The target is a Roadblock/LAMTOR2 domain-containing protein from Rhodospirillales, or possibly one domain of it.

Target sequence: MALQEDVKQVMGSLLAVAQLVLKQQGALTPFGVAMTTDGEILHLAGEEGIEPAEAIERLTAACAKSAKAGDYRATAIAYDVLITHPETGEDRDAVAVNFDHRENASVIYCLPYGIAGGEVELEQPLTQQGEGRVFQNTAGGAGGPGGGGIIQP

The site is a largely hydrophobic stretch of strands, bordered by a helix and loops. The binder is a nanobody, numbered sequentially along its chain rather than by an antibody scheme.

Starting design: EVQLQASGGGLVQAGGSLRLSCAASGRTSNIVTMAWFRQAPGKEREFVTAIEWVEGSTSYTDSVKGRFTISRDNAKNTVYLEMNSLKPEDTAVYYCATLLLTIDIKSRKVTVDYYWGQGTQVTVSS

Predicted complex (target, then binder):
């Protein structure tokens, strides 16, 4: 119903954890957040001791399984990436977030960040169409939002 | 490996209208932003307008606000520029551009690419 409100709640919870972990550890291992069909926020730990790419894949698969069972209405999976600046070739750290909602939203947010003086500063996201891997077996599980463009973290 | 096909340029009298279009093909699922830039003779290329692909928000340089409208058709991977109340100062080569973002999950590296279409001439006569 309130897709934009769900985005704000899920992303808000997820990014708060990401900032805390980055402040304390300087790096981010994959983790997730799910919103239940009743609107409760659950935190999903990424599997430790495996390659980050595998941890992301396992989180995605687990979210897709729970979404198919009707347990979730939104999910977000956060992980650390490096963005290469197109003009200078310089790398920037960023938090990537794969956000999926049962109401036909699949979005990837990419938020550059810096750590200065022990503080984490997240910048405005770069946003692209997601792959729709979590809600693909539900009505409208794949695809971006329609022409309104109202999905914002 | 995105290709941009721009069209719609031409000669028009002041006060007239033109519609430019720019169709993208190739890796279009990676599009973040589609934009129009222009370059008048003897001047540097300047930003005109942009639309964010997923969220649909738009931005415009001040000199075109209220006269130009950017819109998109995501199904056709096409952006449009409706230019109304054209002035001689709008005379320029207009370029369509796109920003792409590619995430490689295995390496956790993100590549940002900027692609330009060929320019289309817009000439506004008094």
């Amino acid at each position: 119903m309130a897709l934009q409100e769900d985005v704000k709640q899920v992303m808000g919870s997820l990014l708060a954890v990401a900032q805390l972990v980055l402040k304390q550890q300087g790096a981010l291992t994959p983790f997730g957040v799910a919103m239940t069909t009743d609107g409760e926020i659950l935190h999903l730990a990424g599997e430790e001791g495996i390659e980050p790419a595998e941890a992301i894949e396992r989180l995605t698969a687990a979210c897709a399984k729970s979404a198919k069972a009707g347990d979730y209405r939104a999910t977000a999976i956060a992980y650390d990436v490096l963005i290469t600046h197109p003009e200078t070739g310089e790398d920037r750290d960023a938090v990537a977030v794969n956000f999926d909602h049962r109401e036909n939203a699949s979005v990837i947010y990419c938020l550059p960040y810096g750590i200065a003086g022990g503080e984490v500063e997240l910048e405005q996201p770069l946003t692209q169409q997601g792959e729709g891997r979590v809600f693909q077996n539900t009505a409208g599980g794949a695809g971006g939002p329609g022409g309104g463009g109202i999905i914002q973290p | 490996e995105v290709q941009l096909q721009a069209s719609g340029g031409g000669l028009v009298q002041a006060g007239g209208s033109l519609r430019l279009s720019c169709a993208a093909s190739g890796r279009t699922s990676n599009i973040v932003t589609m934009a129009w830039f222009r370059q008048a003779p003897g001047k540097e290329r300047e930003f005109v307008t942009a639309i964010e692909w997923v969220e649909g928000s738009t931005s415009y340089t001040d000199s075109v606000k209220g006269r130009f409208t950017i819109s998109r058709d995501n199904a056709k991977n096409t952006v449009y520029l409706e230019m109304n109340s054209l002035k001689p100062e709008d005379t320029a080569v207009y370029y369509c551009a796109t920003l792409l973002l590619t995430i490689d999950i295995k390496s956790r590296k993100v590549t940002v690419d900027y692609y330009w279409g060929q320019g289309t001439q817009v000439t506004v006569s008094s």

All structures, and all judgments of whether an edit strengthens, weakens or preserves binding, are computed rather than measured. Edited positions always belong to the binder, and the starting design is the first running best.

Step 1 changes G to Y at position 56, L to F at 101 and V to L at 110. G56 grazes target G149, L101 rests on target L126 and Q128, and V110 lies against target V81 and I83 while pairing backbones with L82 and T84. Swap these in and predicted binding ends up far weaker. No reliable pose emerges. All three side chains grow, so crowding is plausible, but none can be singled out.

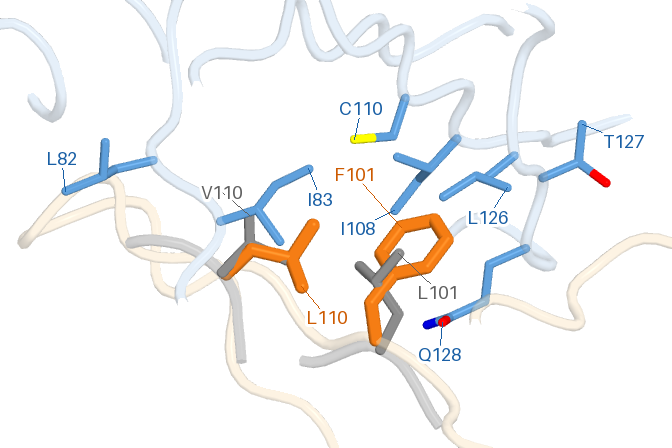
V to L at 110 and L to F at 101 near target L82, I83, C110 and L126, with old side chains gray, new ones orange and target residues blue. Only one of the repeated predictions is pictured each time, with dashes for its possible hydrogen bonds; the text follows the consensus of the predictions, so the two can differ.

Step 2 changes N to K at position 30, E to D at 55 and L to M at 101. The backbones of N30 and L101 hydrogen-bond to target Q128, and that of E55 to target G149. In this variant, the modelled bond with the target is stronger, and it becomes the running best. Both Q128 bonds survive, while D55 has no lasting contact. M101 keeps target L126 and adds C110, which binder V110 now meets too. Binder V112 shifts from target P86 to I83, and binder T111 takes up P86. Flexible methionine may fit this hydrophobic patch better, though the edits share the credit.

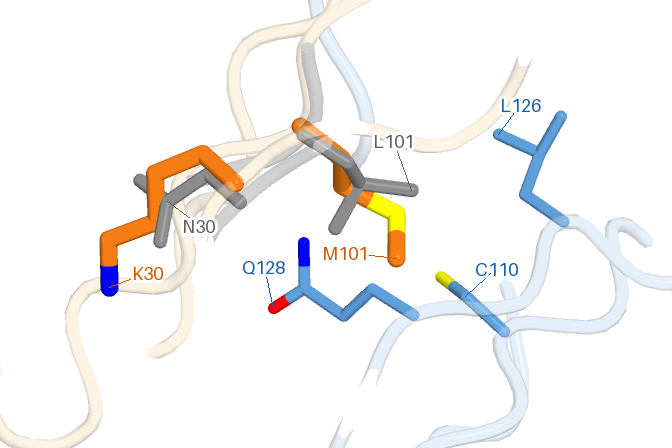
L to M at 101 and N to K at 30, with target C110, L126 and Q128.

Step 3 changes K to Q at position 30, I to A at 31 and R to P at 108. K30 bonds to target Q128, which I31 brushes. R108 leans on target P52 and V81, hydrogen-bonds to the D80 backbone and pairs backbones with L82. These edits seem highly unfavorable to predicted binding. The binder cannot be placed with confidence, perhaps because proline lacks the amide hydrogen used in strand pairing.

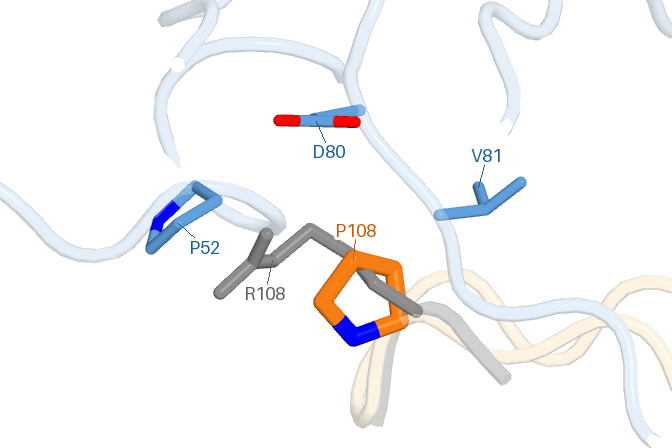
R to P at 108, with target P52, D80 and V81.

Step 4 changes K to Y at position 30, I to V at 105 and V to F at 112. K30 bonds to target Q128, I105 touches target A53 and Y79, and V112 sits among target I83, H85 and L126, pairing backbones with T84. With these swapped in, the binder is expected to be weaker. Y30 keeps its bond, V105 trades Y79 for target I56, and F112 gains target P86 but loses H85 and the T84 bond. The ring may pry the strands apart.

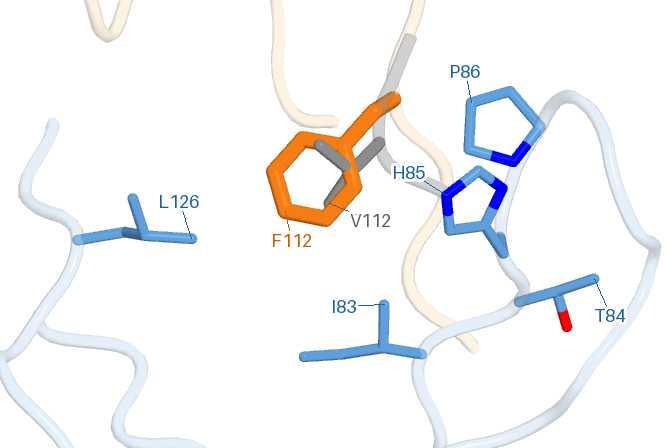
V to F at 112, with target I83 through P86 and L126.

Step 5 changes T to S at position 33, T to D at 102 and Y to R at 114. None of the old residues touches the target consistently. In this variant, computed binding is stronger, and all three edits carry forward into the running best. The new residues make no steady contact either, so the contacts do not explain the gain. An effect on loop shape is possible.

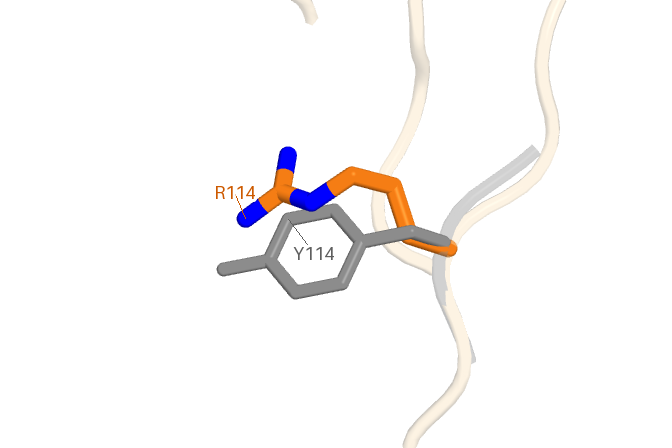
Y to R at 114, with no target residue near enough to draw.

Step 6 changes S to Y at position 29, L to S at 99 and R to S at 108. S29 skims target Q128 and Q129, L99 skims target L126, and R108 holds target P52 and D80 through L82. Placed in the running best, the set appears very unfavorable to modelled binding. Y29 stays peripheral, S99 loses touch, S108 keeps only the L82 pairing, and binder V112 leaves L126. Serine is probably too short to replace arginine.

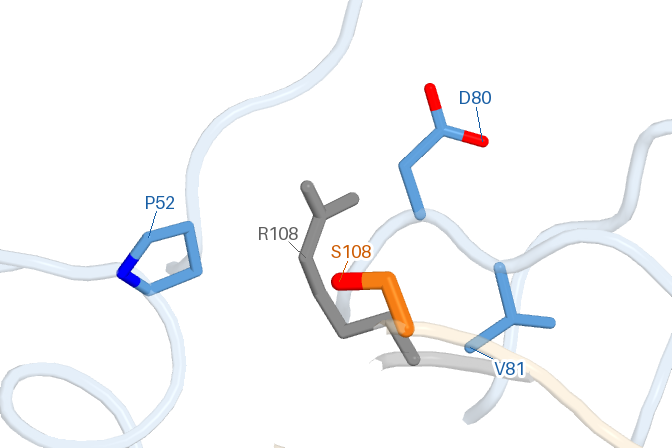
R to S at 108, with target P52, D80 and V81.

Step 7 changes K to L at position 30, K to R at 106 and D to N at 113. K30 bonds to target Q128, K106 grazes target A53, and D113 rests on target P86 near the like-charged E87. Swap these in and the nanobody is predicted to bind much like the running best, which stays unchanged. The edited positions keep their contacts, though binder V112 loses target L126. Removing the charge repulsion brings no evident net gain.

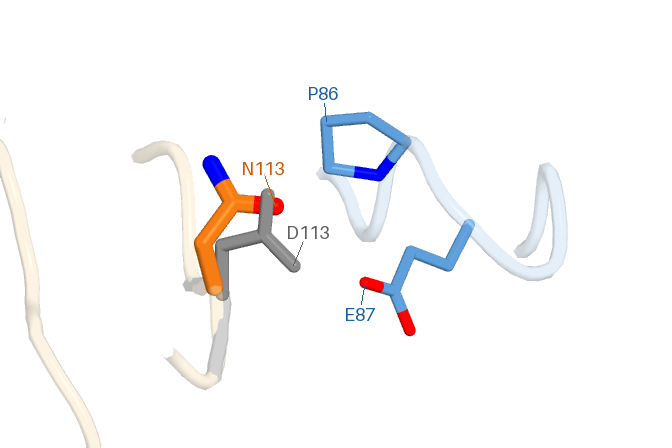
D to N at 113, with target P86 and E87.

Step 8 changes V to F at position 32, I to S at 103 and R to N at 108. V32 lies against target L126 and T127, I103 against target I108, and R108 against target P52 and V81. In this variant, predicted binding is far weaker. No dependable pose remains. Added bulk at 32, lost hydrophobic surface at 103 and shorter reach at 108 could each contribute.

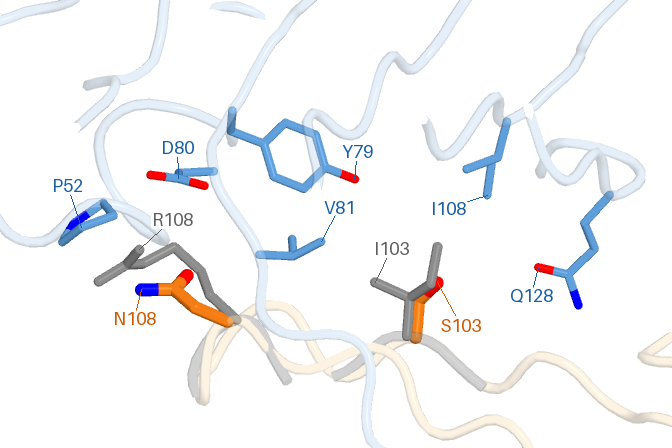
R to N at 108 and I to S at 103, with target P52, D80, V81 and I108.

Step 9 changes D to W at position 55, R to Y at 108 and V to E at 112. D55 brushes target G149 through Q152, R108 bonds to target D80 and L82, and V112 nestles among target I83, H85 and L126. Together they seem strongly unfavorable to computed binding. The pose is uncertain, but a charge in valine's largely nonpolar niche is probably costly, as is losing arginine.

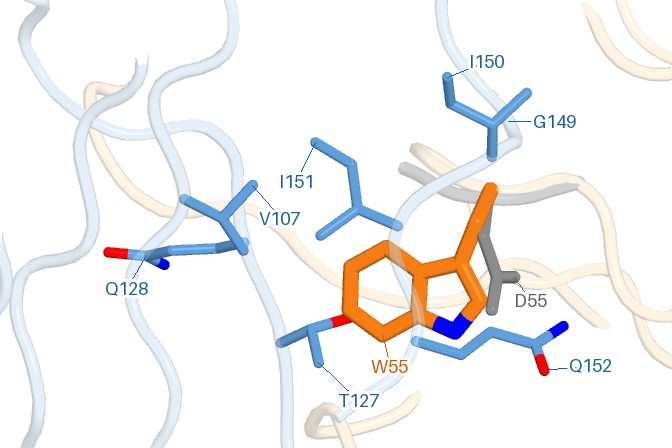
D to W at 55, overlaid on the earlier design's pose, with target V107, T127, Q128 and G149 through Q152.

Step 10 changes I to E at position 31, M to R at 101 and T to G at 111. I31 skims target T127 and Q128, M101 covers target C110, L126 and Q128, and T111 meets target P86. Swap these in and the modelled binder ends up much weaker. It has no convincing placement. Arginine likely suits the hydrophobic patch poorly, and glycine may loosen the binder's strand.

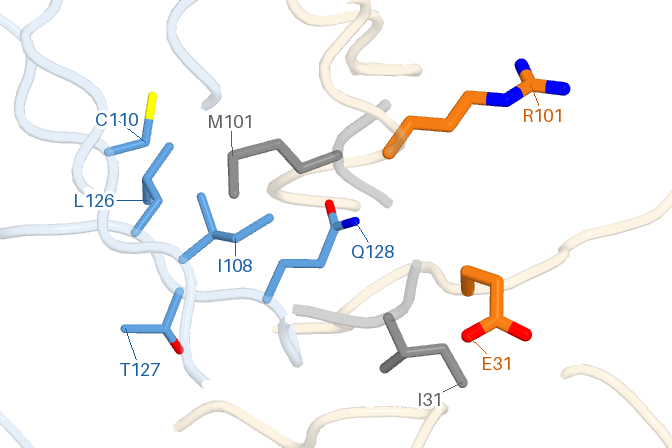
M to R at 101 and I to E at 31, with target I108, C110 and L126 through Q128.

Step 11 changes V to H at position 54, K to L at 109 and T to S at 111. V54 touches target V107 and Q128, K109 grazes target L82, and T111 meets target P86. In this variant, the expected bond is weaker. H54 leaves V107 for target T127, Q129 and P145, bonding to the Q129 backbone, and L109 settles on L82. However, S111 loses P86, and binder V32 and V112 lose target T127 and L126 respectively. The new contacts apparently do not repay those losses.

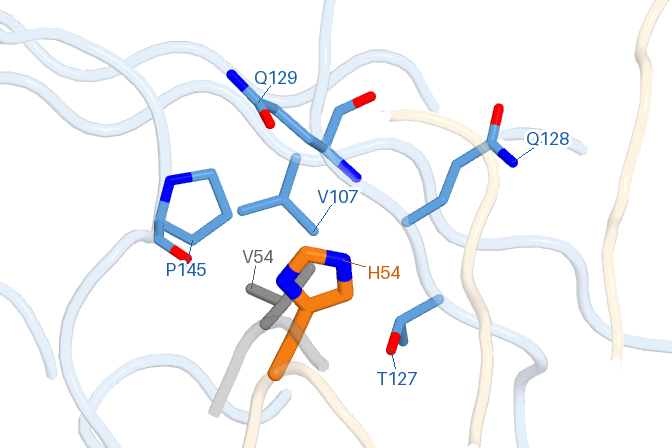
V to H at 54, with target V107, T127 through Q129 and P145.

Step 12 changes D to F at position 55, M to T at 101 and V to Y at 112. D55 brushes the target's tail, while M101 and V112 share target L126. It seems these edits are very unfavorable to predicted binding. Without a trustworthy pose the cause is unclear, but threonine may underfill 101 and tyrosine overfill 112.

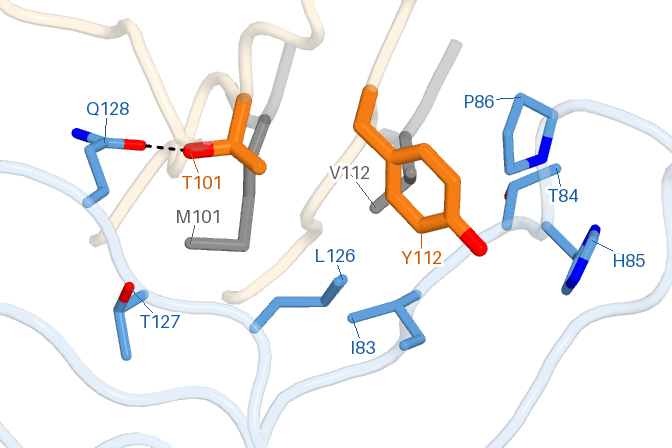
V to Y at 112 and M to T at 101, with target I83 through P86 and L126 through Q128.

Step 13 changes S to N at position 29, K to R at 106 and V to P at 110. S29 and K106 touch the target lightly, while V110 contacts target V81, I83 and C110 and pairs with L82 and T84. With these swapped in, computed binding ends up far weaker. R106 settles on target A53, but P110 retains only I83 and T84, and binder R108 loses target P52, D80 and V81. Proline probably breaks the L82 pairing and displaces the arginine.

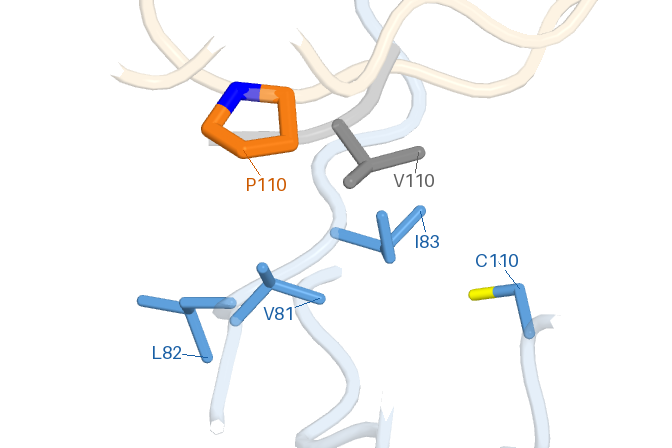
V to P at 110, with target V81, L82, I83 and C110.

Step 14 changes S to Y at position 29, R to E at 108 and T to S at 111. S29 skims target Q128 and Q129, R108 holds target P52 and D80 through L82, and T111 meets target P86. In this variant, modelled binding is weaker. E108 keeps P52 and L82 but loses V81 and D80, and S111 leaves P86. Glutamate cannot donate a hydrogen bond to a backbone carbonyl, which may explain part of the drop.

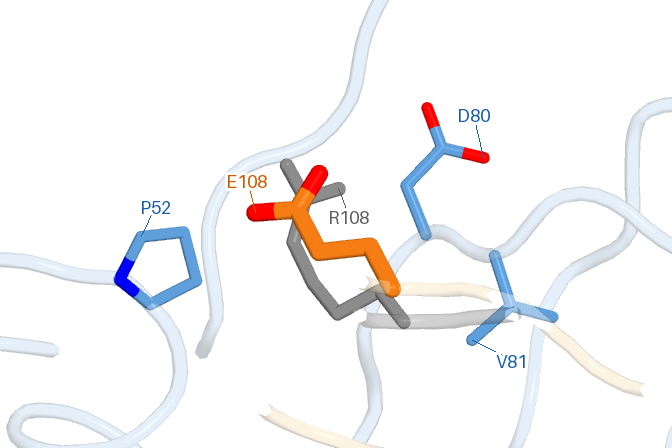
R to E at 108, with target P52, D80 and V81.

Step 15 changes I to F at position 105, R to K at 108 and V to S at 110. I105 touches target A53 and Y79, while R108 and V110 line the target strand from D80 to T84. The combination appears unfavorable to predicted binding. F105 adds target I56, but K108 has no lasting contact, S110 keeps only I83 and T84, and binder V112 loses its T84 pairing. Positive charge alone may not suffice at 108, though the other edits cloud that reading.

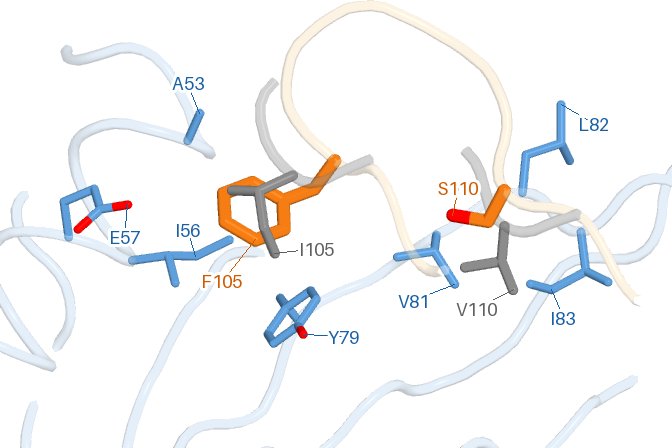
V to S at 110 and I to F at 105, with target A53, I56, Y79 and V81 through I83.

The best design overall combines steps 2 and 5, carrying K30, S33, D55, M101, D102 and R114. It is predicted to bind far better than the start, with a confidently modelled interface.

Final design: EVQLQASGGGLVQAGGSLRLSCAASGRTSKIVSMAWFRQAPGKEREFVTAIEWVDGSTSYTDSVKGRFTISRDNAKNTVYLEMNSLKPEDTAVYYCATLLMDIDIKSRKVTVDRYWGQGTQVTVSS

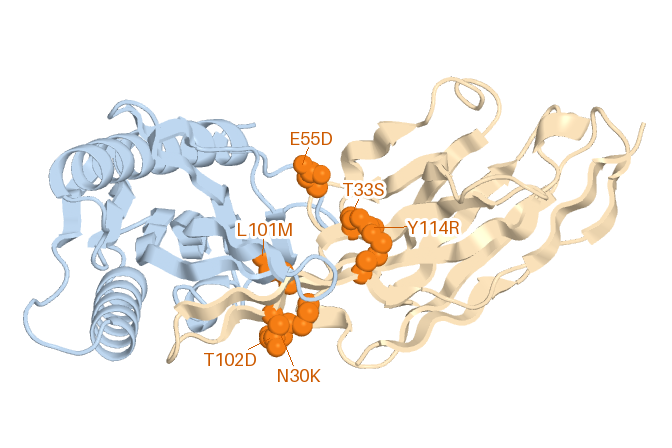
The final complex, with the target pale blue, the binder pale orange and side chains that differ from the start as orange spheres.

The predictions favor a CDR3 that pairs its backbone with target L82 and T84 through binder positions 108, 110 and 112. They favor arginine at 108, reaching target P52, D80 and V81, and compact valines at 110 and 112. Around this strand, the preferred binder keeps flexible, nonpolar M101 on target C110 and L126, T111 on target P86, and aliphatic side chains at 32, 54, 103 and 105. Position 30 bonds to target Q128 through its backbone and looks more tolerant, and the trio S33, D102 and R114 is worth keeping despite lacking direct contacts.

Because the edits come in groups, single-position preferences remain inferences. With that caveat, the predictions argue against replacing R108, putting proline in the pairing strand, introducing charge or aromatic bulk at 101 or 112, and trading central hydrophobic packing for contacts at the rim.